# An antibody Fv against acetone carboxylase

The starting design was an antibody Fv set against acetone carboxylase from Actinomycetes, in a sequence that may represent one domain of the protein.

Target: MPACQTRPVSDRESPAICAAKGCRAAAIWAVVWNNPKLHAPDREKVWVACDEHKQPLADHLAVRSFLKRVEPLRAAD

Starting design: VH: QVQLVQSGAEVKKPGSSVKVSCKASGGTSEDTMTHWVRQAPGQGLEWIGRIFDESGDTNYNQKFKGRATITADKSTSTAYMELSSLRSEDTAVYYCAREDFDLGSPFDYWGQGTLVTVSS VL: QIQLTQSPSSLSASVGDRVTITCSASSSIGSLYWYQQKPGKAPKAWIYYAKFLDSGVPSRFSGSGSGTDYTLTISSLQPEDFATYYCQQLSSSPDTFGGGTKVEIK

Computed backbone of the complex, before any changes:
């Protein structure tokens, strides 16, 4: 059952592709964020990223104070 | 695919106001932003501000704070930029540009531009 | 406010030449974007996150850089590449653009 607006939670054993436009590299990072003006405080949105895009995506969020954390993408157990 | 269609060219007198519209032909998300950028004749690009289309949250370049007002109407998929107390140096092409934040994309879509001429 | 300084402001080159345009930020930024603009037209997204080509951009274009120093390179200039190129940062408000680099045919 696909979710139309959200990226899948990484509880499943399938490879994720970096979320940056046009990137086809495997994602190995979760860039976790929330927009306090739009989102409930406990909502966490996730951009999955490869090594090259992890920092650019995180920086883009941080300048707007949206960044929560950057953490390794977990494989589903 | 998104298209942004702007209102037509305008000629204004100093001291008046102008309101430029930008209608999007694609759907938006909660994180979609519309930016406004201007370009004076023969000059570079200058960012005016942006709005989150769905929430109405705005942010302005301090240079235009107090003169620029950016709004959006979700029901018509239209954003607006109003610039008051016009001066001759406000003569420029005014562009809207869309940022779809959920893709991490830059300004992927631009309107065709609206020439605003301020002359007495 | 972060200032972006593009160099050169204009250049004249022949078809087939290798062209390099630079963009220097007044302080470190997280990413940089490039736009191509032709006279009378809106800018087009060209390179995002410093080095990735937007859809439809020819492979002769490349971008590189990090921190404060970024480049756009055209490996073999073609007639359709004559345009003005702008860099942009979105890392710090206000969003800012470089002054542009006009690329002309010699």
């Amino acid at each position: 059952m696909p979710a139309c607006q959200t990226r899948p939670v990484s509880d499943r054993e399938s490879p994720a592709i970096c979320a940056a436009k046009g990137c086809r590299a495997a994602a190995i990072w979760a860039v976790v964020w929330n927009n306090p003006k739009l989102h409930a405080p406990d909502r966490e949105k996730v951009w999955v990223a490869c090594d090259e895009h992890k920092q650019p995506l995180a920086d883009h969020l941080a300048v707007r104070s949206f960044l929560k954390r950057v953490e390794p993408l977990r494989a589903a157990d | 695919q998104v298209q942004l269609v702007q209102s037509g060219a305008e000629v204004k007198k100093p001291g008046s106001s102008v309101k430029v519209s930008c209608k999007a032909s694609g759907g938006t998300s909660e994180d979609t932003m519309t930016h406004w950028v201007r370009q004076a004749p023969g000059q570079g690009l200058e960012w005016i501000g942006r709005i989150f289309d769905e929430s109405g949250d705005t942010n302005y370049n301090q240079k235009f704070k107090g003169r620029a007002t950016i709004t959006a109407d979700k029901s018509t998929s239209t954003a607006y930029m109003e610039l008051s107390s016009l001066r001759s140096e406000d003569t420029a092409v005014y562009y809207c540009a869309r940022e779809d934040f959920d893709l991490g994309s830059p300004f992927d879509y631009w309107g065709q531009g609206t020439l605003v001429t301020v002359s007495s | 406010q972060i200032q972006l300084t593009q160099s050169p402001s204009s250049l004249s080159a022949s078809v087939g030449d290798r062209v390099t345009i630079t963009c220097s930020a007044s302080s470190s930024i997280g990413s940089l974007y490039w736009y191509q603009q032709k006279p009378g037209k809106a800018p087009k997204a060209w390179i995002y996150y410093a080095k990735f080509l937007d859809s439809g951009v020819p492979s002769r274009f490349s971008g590189s850089g990090s921190g404060t120093d970024y480049t756009l390179t055209i490996s073999s200039l073609q007639p359709e590449d004559f345009a003005t190129y702008y860099c942009q940062q979105l890392s710090s408000s206000p969003d800012t653009f470089g002054g542009g680099t006009k690329v002309e045919i010699k």

All complexes were modeled, so both structures and binding outcomes are predictions rather than measurements. Numbering is sequential along each chain shown. Binder residues are always marked heavy or light, and all others belong to the target.

Heavy F101, in CDR-H3, lay among target W33, W47, H60, L61, R64 and F66. Acidic heavy-chain residues formed salt bridges with K21, K37, R43, K45 and R64. The light chain met the target's helical stretch from E52 to H60, mainly through CDR-L2, and also reached the loop around K21.

## The light chain beside target D59 and V63

Trial 1 made the substitution light S91M in CDR-L3, where serine only grazed V63. Predicted binding was essentially unchanged. Methionine lay against D59, and light Y33 gained a hydrogen bond to H60, but neither contact brought an evident advantage.

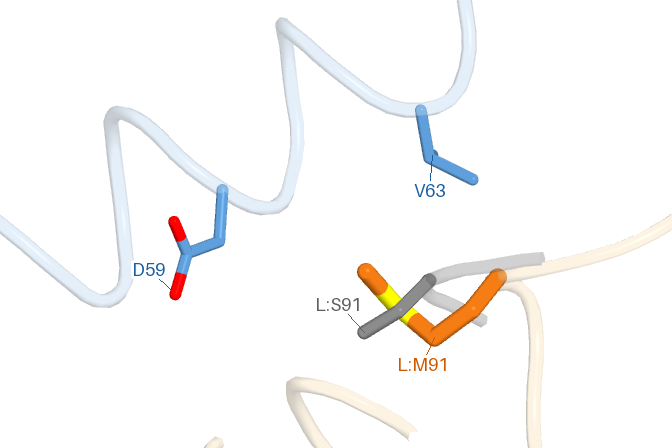
Light S91M near target D59 and V63, with the old side chain gray, the new one orange and target residues blue. In every panel, a dashed line is a polar contact in that particular model; the text counts only contacts that most of the models share.

Trial 2 replaced the same serine beside V63 with a shorter, branched residue, light S91V. This variant was also level with the start. Valine made fuller contact with V63, suggesting that extra nonpolar contact from this position counted for little.

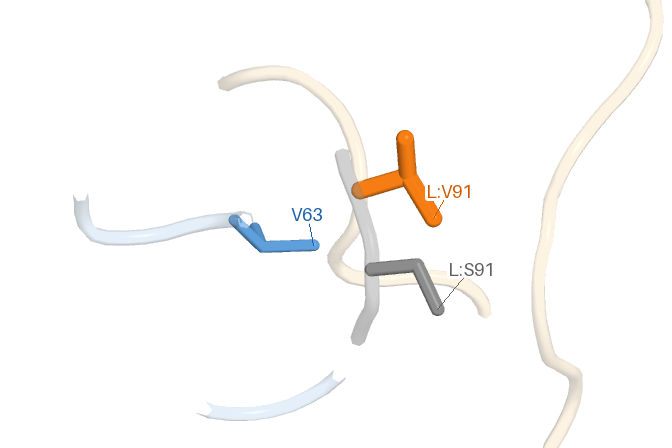
Light S91V beside target V63.

Trial 3 combined heavy E99N + light Y49L + light K51Y. Heavy E99 had hydrogen-bonded to H60 and formed a salt bridge with R64. In CDR-L2, light Y49 had rested on A20, H53, P56 and L57, while light K51 paired with E52. Predicted binding was far weaker, and the variant could not be placed reliably on the target. Removing charge pairing and an aromatic surface together was a plausible cause, though their shares could not be separated.

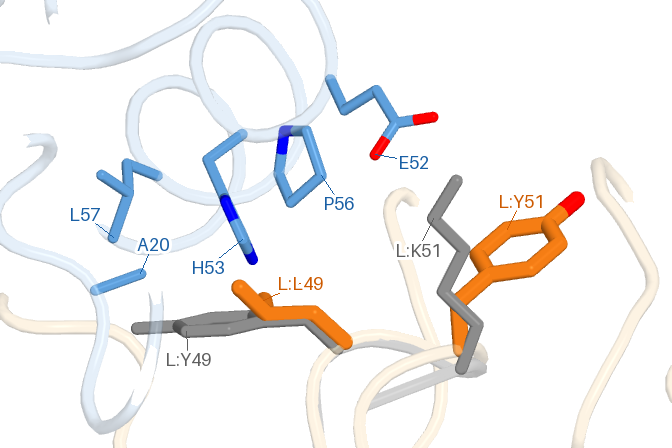
Light Y49L + light K51Y, laid onto the earlier design's pose, with target A20, E52, H53, P56 and L57.

Trial 4 introduced light S31Y in CDR-L1, whose serine had brushed P56. By the score, it made no appreciable difference. The ring met P56 and D59, but heavy-chain contacts with L61, R64 and F66 disappeared, so a local gain may have been offset elsewhere.

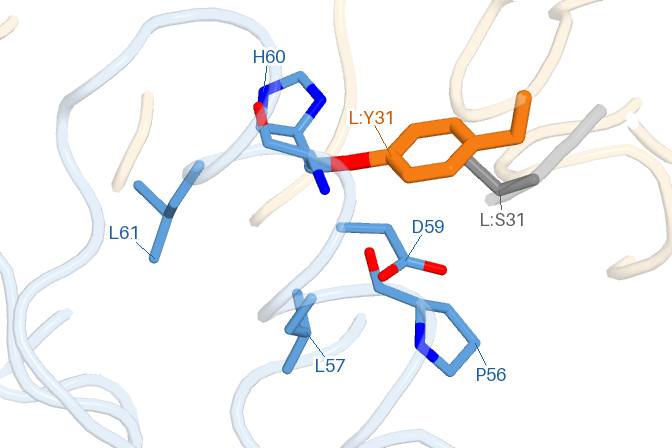
Light S31Y near target P56, D59 and H60.

In trial 5, light S31V replaced that same serine at the edge of P56. The variant was far superior by the score and displaced the start as the best design so far. Valine settled against D59 and V63, light D95 gained a salt bridge with R64, and heavy E54 reached L38, although light K51 lost its packing against E52. Light Y33 bonded to H60, as it also had in trials that brought no gain. A compact nonpolar group probably fitted this helix better than serine or tyrosine, helping the surrounding loops to seat.

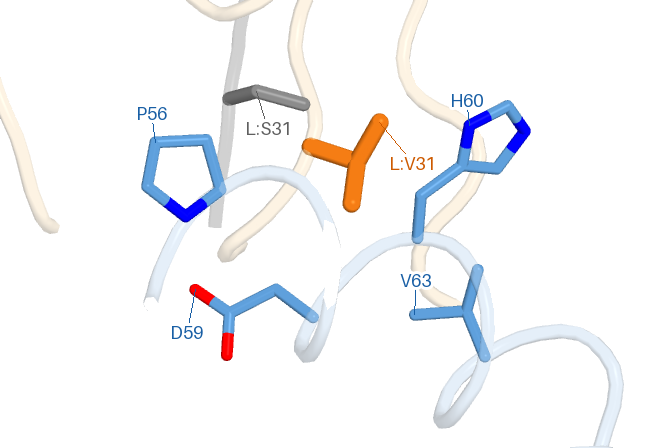
Light S31V with target P56, D59, H60 and V63.

Trial 6 added heavy D53P + light G30K. The CDR-H2 aspartate had no lasting target contact, and the CDR-L1 glycine scarcely reached D59. Predicted binding became stronger, and both substitutions were carried forward. Lysine lay along D59, placing positive charge near an acid, while proline made no persistent contact. Either charge complementarity or a stiffer heavy-chain loop could have contributed.

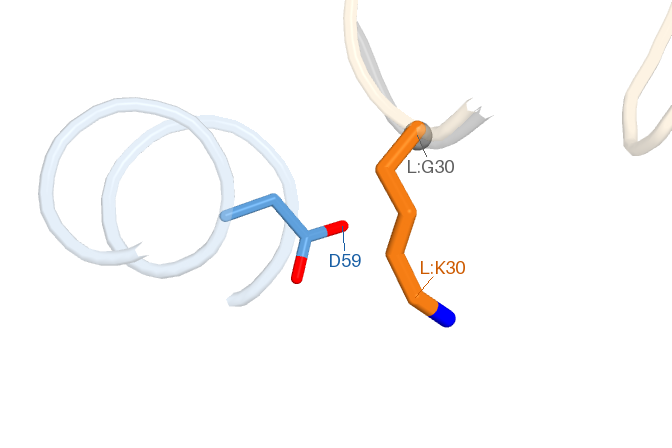
Light G30K beside target D59.

## The heavy loops around target W47, K21 and K37

Trial 7 tested heavy F101G + heavy S105D in CDR-H3. The phenylalanine had occupied the patch around W33, W47 and F66, with a backbone hydrogen bond to W47, and the serine had skimmed K21. The pair was far inferior by the score. Glycine kept the backbone bond but none of the ring's packing, while aspartate bonded to the backbone of K21. The salt bridge from light D95 to R64 also vanished. Emptying the aromatic patch seemed the likeliest cost, though it was not tested alone.

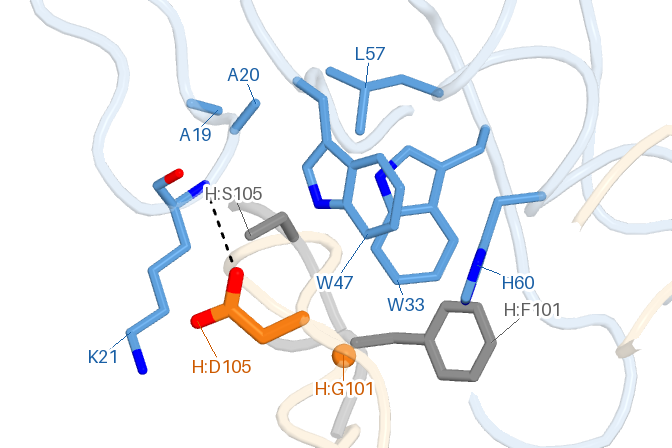
Heavy F101G + heavy S105D with target K21, W33, W47 and H60.

Trial 8 paired heavy G104V + light I29V. The glycine had made glancing contact with A19, A20, W47 and L57, whereas the CDR-L1 isoleucine had no regular target partner. Predicted binding held about level, and neither substitution was kept. Heavy V104 rested against A19 and W47, so there was apparently room for a side chain but no clear reward for one.

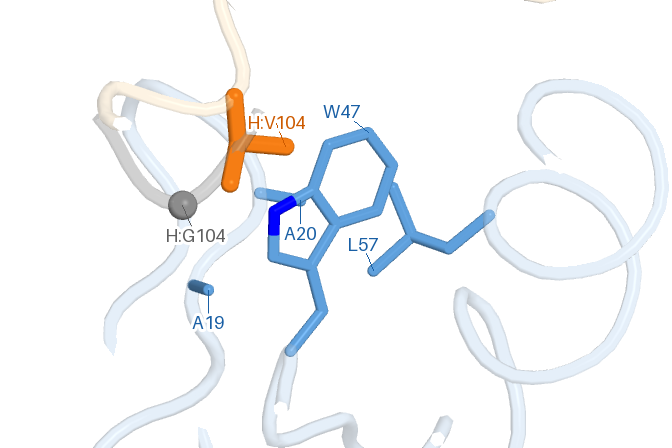
Heavy G104V among target A19, A20, W47 and L57.

Trial 9 brought together heavy D31W + heavy S105M + light K30R. Heavy D31, in CDR-H1, had touched W33, hydrogen-bonded to N35 and H39, and paired with K45. Heavy S105 had just reached K21, and light K30 had lain against D59. The result was comparable by the score, leaving the best design so far in place. Tryptophan covered W33, H39 and K45, methionine met K21, and arginine touched V63 and formed a salt bridge with D59. These additions may only have balanced the polar bonds lost from heavy D31 and its neighbor heavy E30.

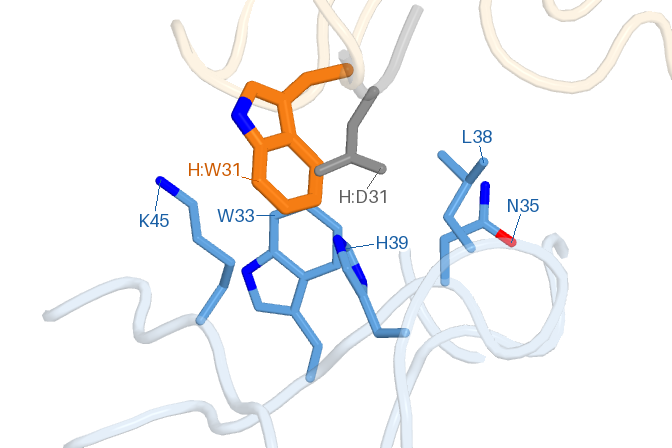
Heavy D31W with target W33, N35, H39 and K45.

Trial 10 made heavy F52I + heavy F107Y + light Y48S. Heavy F52, in CDR-H2, had leaned on F66, and heavy F107, in CDR-H3, had no sustained target contact. Light Y48, a framework residue, had touched K21 and bonded to its backbone. Predicted binding was stronger, and all three entered the best design so far.

Isoleucine lay against K37, the new tyrosine grazed R64, and light S48 let go of K21. Heavy S55 gained a hydrogen bond to the K37 backbone, heavy M33 took up contact with F66, and heavy L103 reached A19. A closer fit of the heavy loops may have outweighed the losses, which included salt bridges from heavy E30 to K45 and light D54 to K21. No single substitution could be credited.

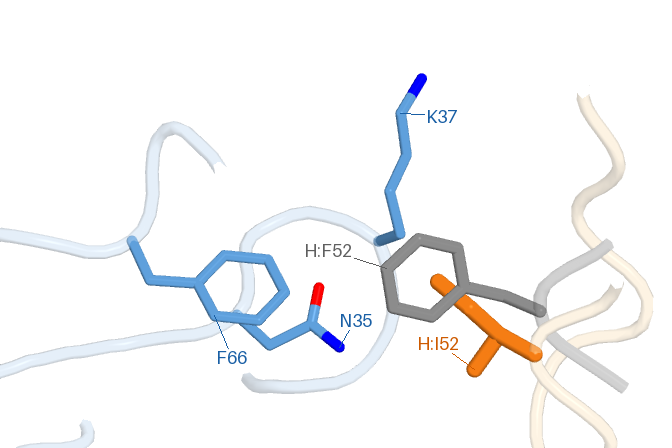
Heavy F52I near target N35, K37 and F66.

Trial 11 examined heavy H35E + heavy L103I + heavy G104V. The CDR-H1 histidine had lightly touched R64, the leucine had rested on A19 and K21, and the glycine had formed backbone hydrogen bonds with those same two residues. The variant proved inferior by the score. Glutamate remained marginal to R64 and isoleucine lost steady contact. Valine met A19, A20, W47 and L57 but lacked the backbone bonds. Because heavy G104V had been tolerated in trial 8, the cost probably depended on its companions or on the loop's altered fit since trial 10.

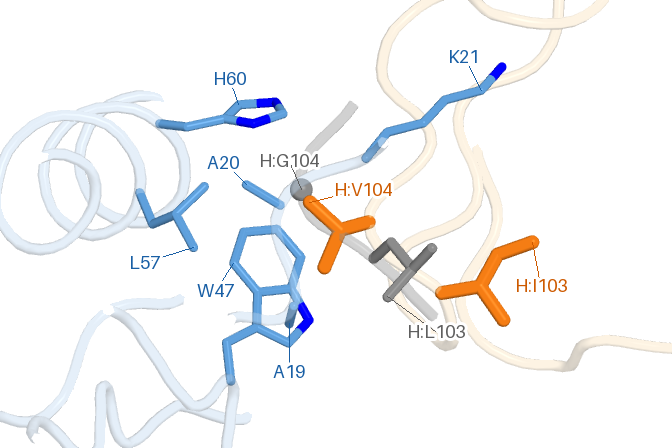
Heavy G104V + heavy L103I with target A19, K21, W47 and L57.

## Both chains around target H60 and R64

Trial 12 exchanged two tyrosines through heavy Y109V + light Y49F. Heavy Y109, in CDR-H3, had hydrogen-bonded to K21, and light Y49 had lain across P56, L57 and H60 with a hydrogen bond to the histidine. Weaker predicted binding followed. Phenylalanine preserved the packing but had no hydroxyl for H60, valine made no lasting contact, and heavy G104 lost its backbone bonds. The missing hydrogen bonds were the likely cost, in either chain or both.

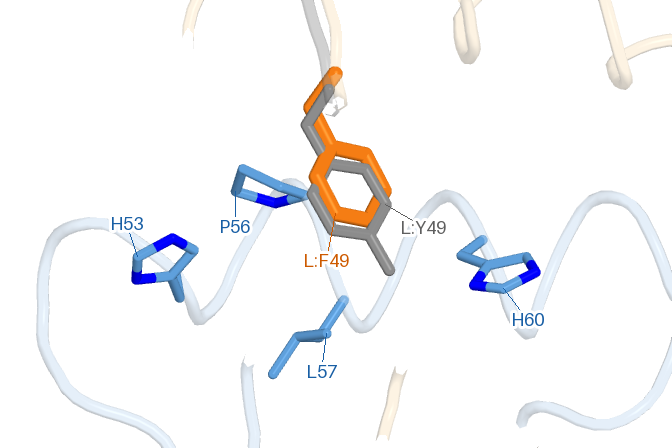
Light Y49F with target H53, P56, L57 and H60.

Trial 13 made heavy E99S alone, replacing the glutamate that engaged both H60 and R64. Predicted binding was much weaker. Serine held neither partner, and heavy-chain contacts with K37 and A19 were lost as well. The glutamate's reach and negative charge thus appeared important to the seating of the Fv, consistent with trial 3, in which asparagine had replaced it.

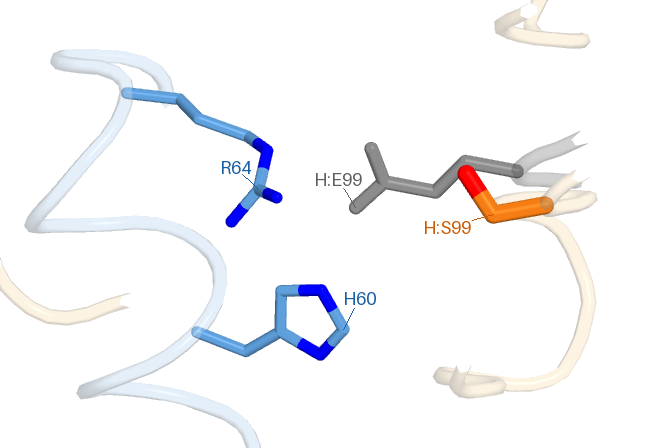
Heavy E99S beside target H60 and R64.

Trial 14 combined heavy D57N + heavy G104A. The CDR-H2 aspartate had formed a salt bridge with K37, and the glycine had bonded to the backbone of A19 and K21. The variant roughly tied with the best design so far and was not retained. Asparagine still touched K37 without the charge pair, while alanine preserved the backbone bonds and reached W47 and L57. Both changes may have been mild, or a gain may have canceled a loss.

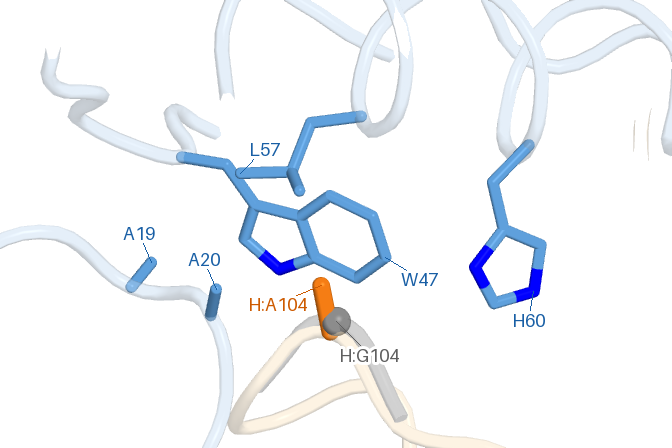
Heavy G104A among target A19, A20, W47 and L57.

Trial 15 introduced heavy D102I + heavy S105G + light L90R. In CDR-H3, the aspartate had brushed W47 and the serine had rested on K21, while the CDR-L3 leucine lay against R64. By the score, this combination was greatly inferior. The new arginine put positive charge close to R64, and glycine gave up K21. Isoleucine made a backbone hydrogen bond to W47, but heavy F101 lost its packing there. Repulsion between the arginines was a plausible contributor, alongside the disturbance of CDR-H3.

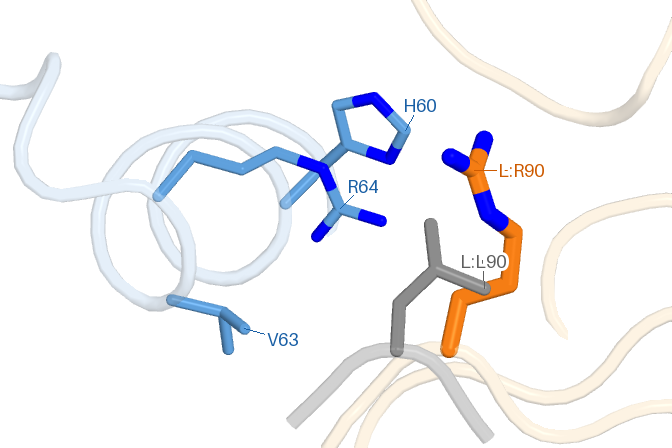
Light L90R near target H60, V63 and R64.

Trial 16 tested heavy F101G + heavy S105T + light K30G. The phenylalanine had sat among W33, W47, R64 and F66, the serine against K21, and the lysine against D59. Predicted binding was far weaker. Threonine maintained contact with K21, but both glycines only skimmed the target. Trial 7 had shared heavy F101G and a similarly large decline, which pointed toward the missing ring, although removal of the lysine may have added to it.

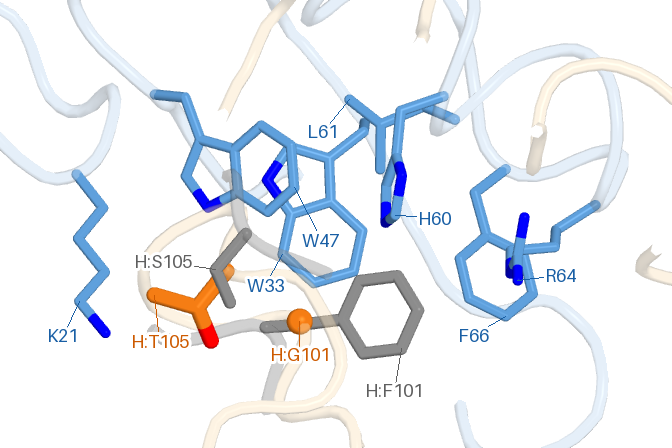
Heavy F101G + heavy S105T with target K21, W33, W47, R64 and F66.

Trial 17 made heavy I52P + light Y49H + light S91R. The isoleucine had contacted K37, the tyrosine had covered P56 and L57 while bonding to H60, and the serine had grazed V63. The variant was far inferior by the score. Its placement was too uncertain for contacts to explain the result. Proline might have distorted CDR-H2, histidine offered less surface than tyrosine, and arginine added positive charge in the neighborhood of R64.

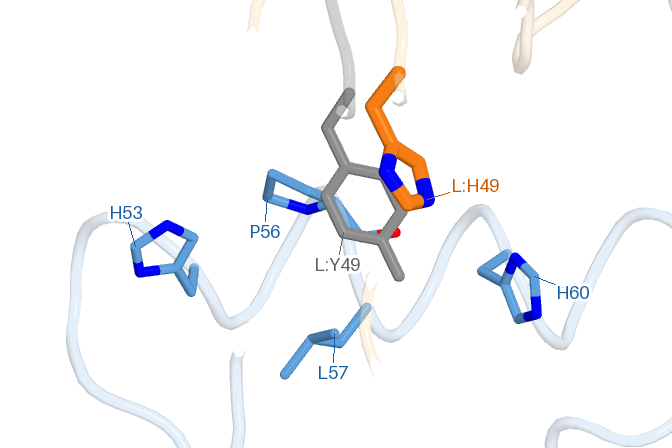
Light Y49H with target H53, P56, L57 and H60.

## The interface as a whole

The best design overall was that of trial 10, with far stronger predicted binding than the start. It carried heavy F52I + heavy D53P + heavy F107Y + light G30K + light S31V + light Y48S.

Final design: VH: QVQLVQSGAEVKKPGSSVKVSCKASGGTSEDTMTHWVRQAPGQGLEWIGRIIPESGDTNYNQKFKGRATITADKSTSTAYMELSSLRSEDTAVYYCAREDFDLGSPYDYWGQGTLVTVSS VL: QIQLTQSPSSLSASVGDRVTITCSASSSIKVLYWYQQKPGKAPKAWISYAKFLDSGVPSRFSGSGSGTDYTLTISSLQPEDFATYYCQQLSSSPDTFGGGTKVEIK

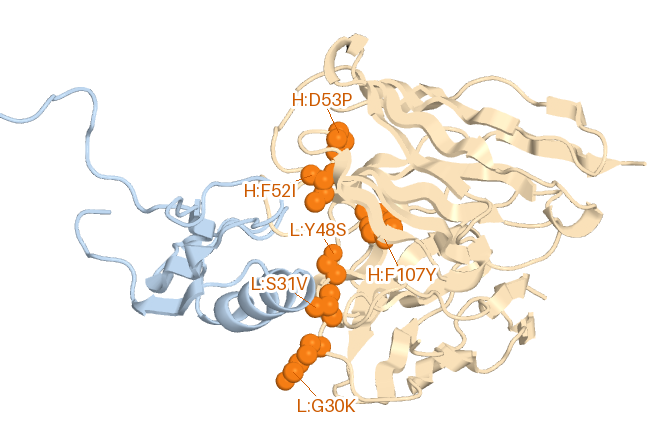
The whole final complex, with the target pale blue, the binder pale orange and side chains that differ from the start as orange spheres.

The predictions favored a binder anchored by CDR-H3, with an aromatic ring at heavy 101 against target W33, W47 and F66, and a glutamate at heavy 99 reaching H60 and R64. Along the helix they favored a compact nonpolar residue at light 31, where valine surpassed both serine and tyrosine. The evidence for heavy 99 and light 31 was the most direct, because each was changed alone.

Combined substitutions gave more tentative support to hydrogen-bonding tyrosines at light 49 and heavy 109, a basic residue at light 30 beside D59, isoleucine at heavy 52 against K37, and leucines at heavy 103 and light 90. Glycine or alanine at heavy 104 preserved backbone pairing with A19 and K21. The predictions argued against emptying the aromatic patch, removing the acid at heavy 99 or placing positive charge beside R64, and extra contact from light 91 earned nothing by itself.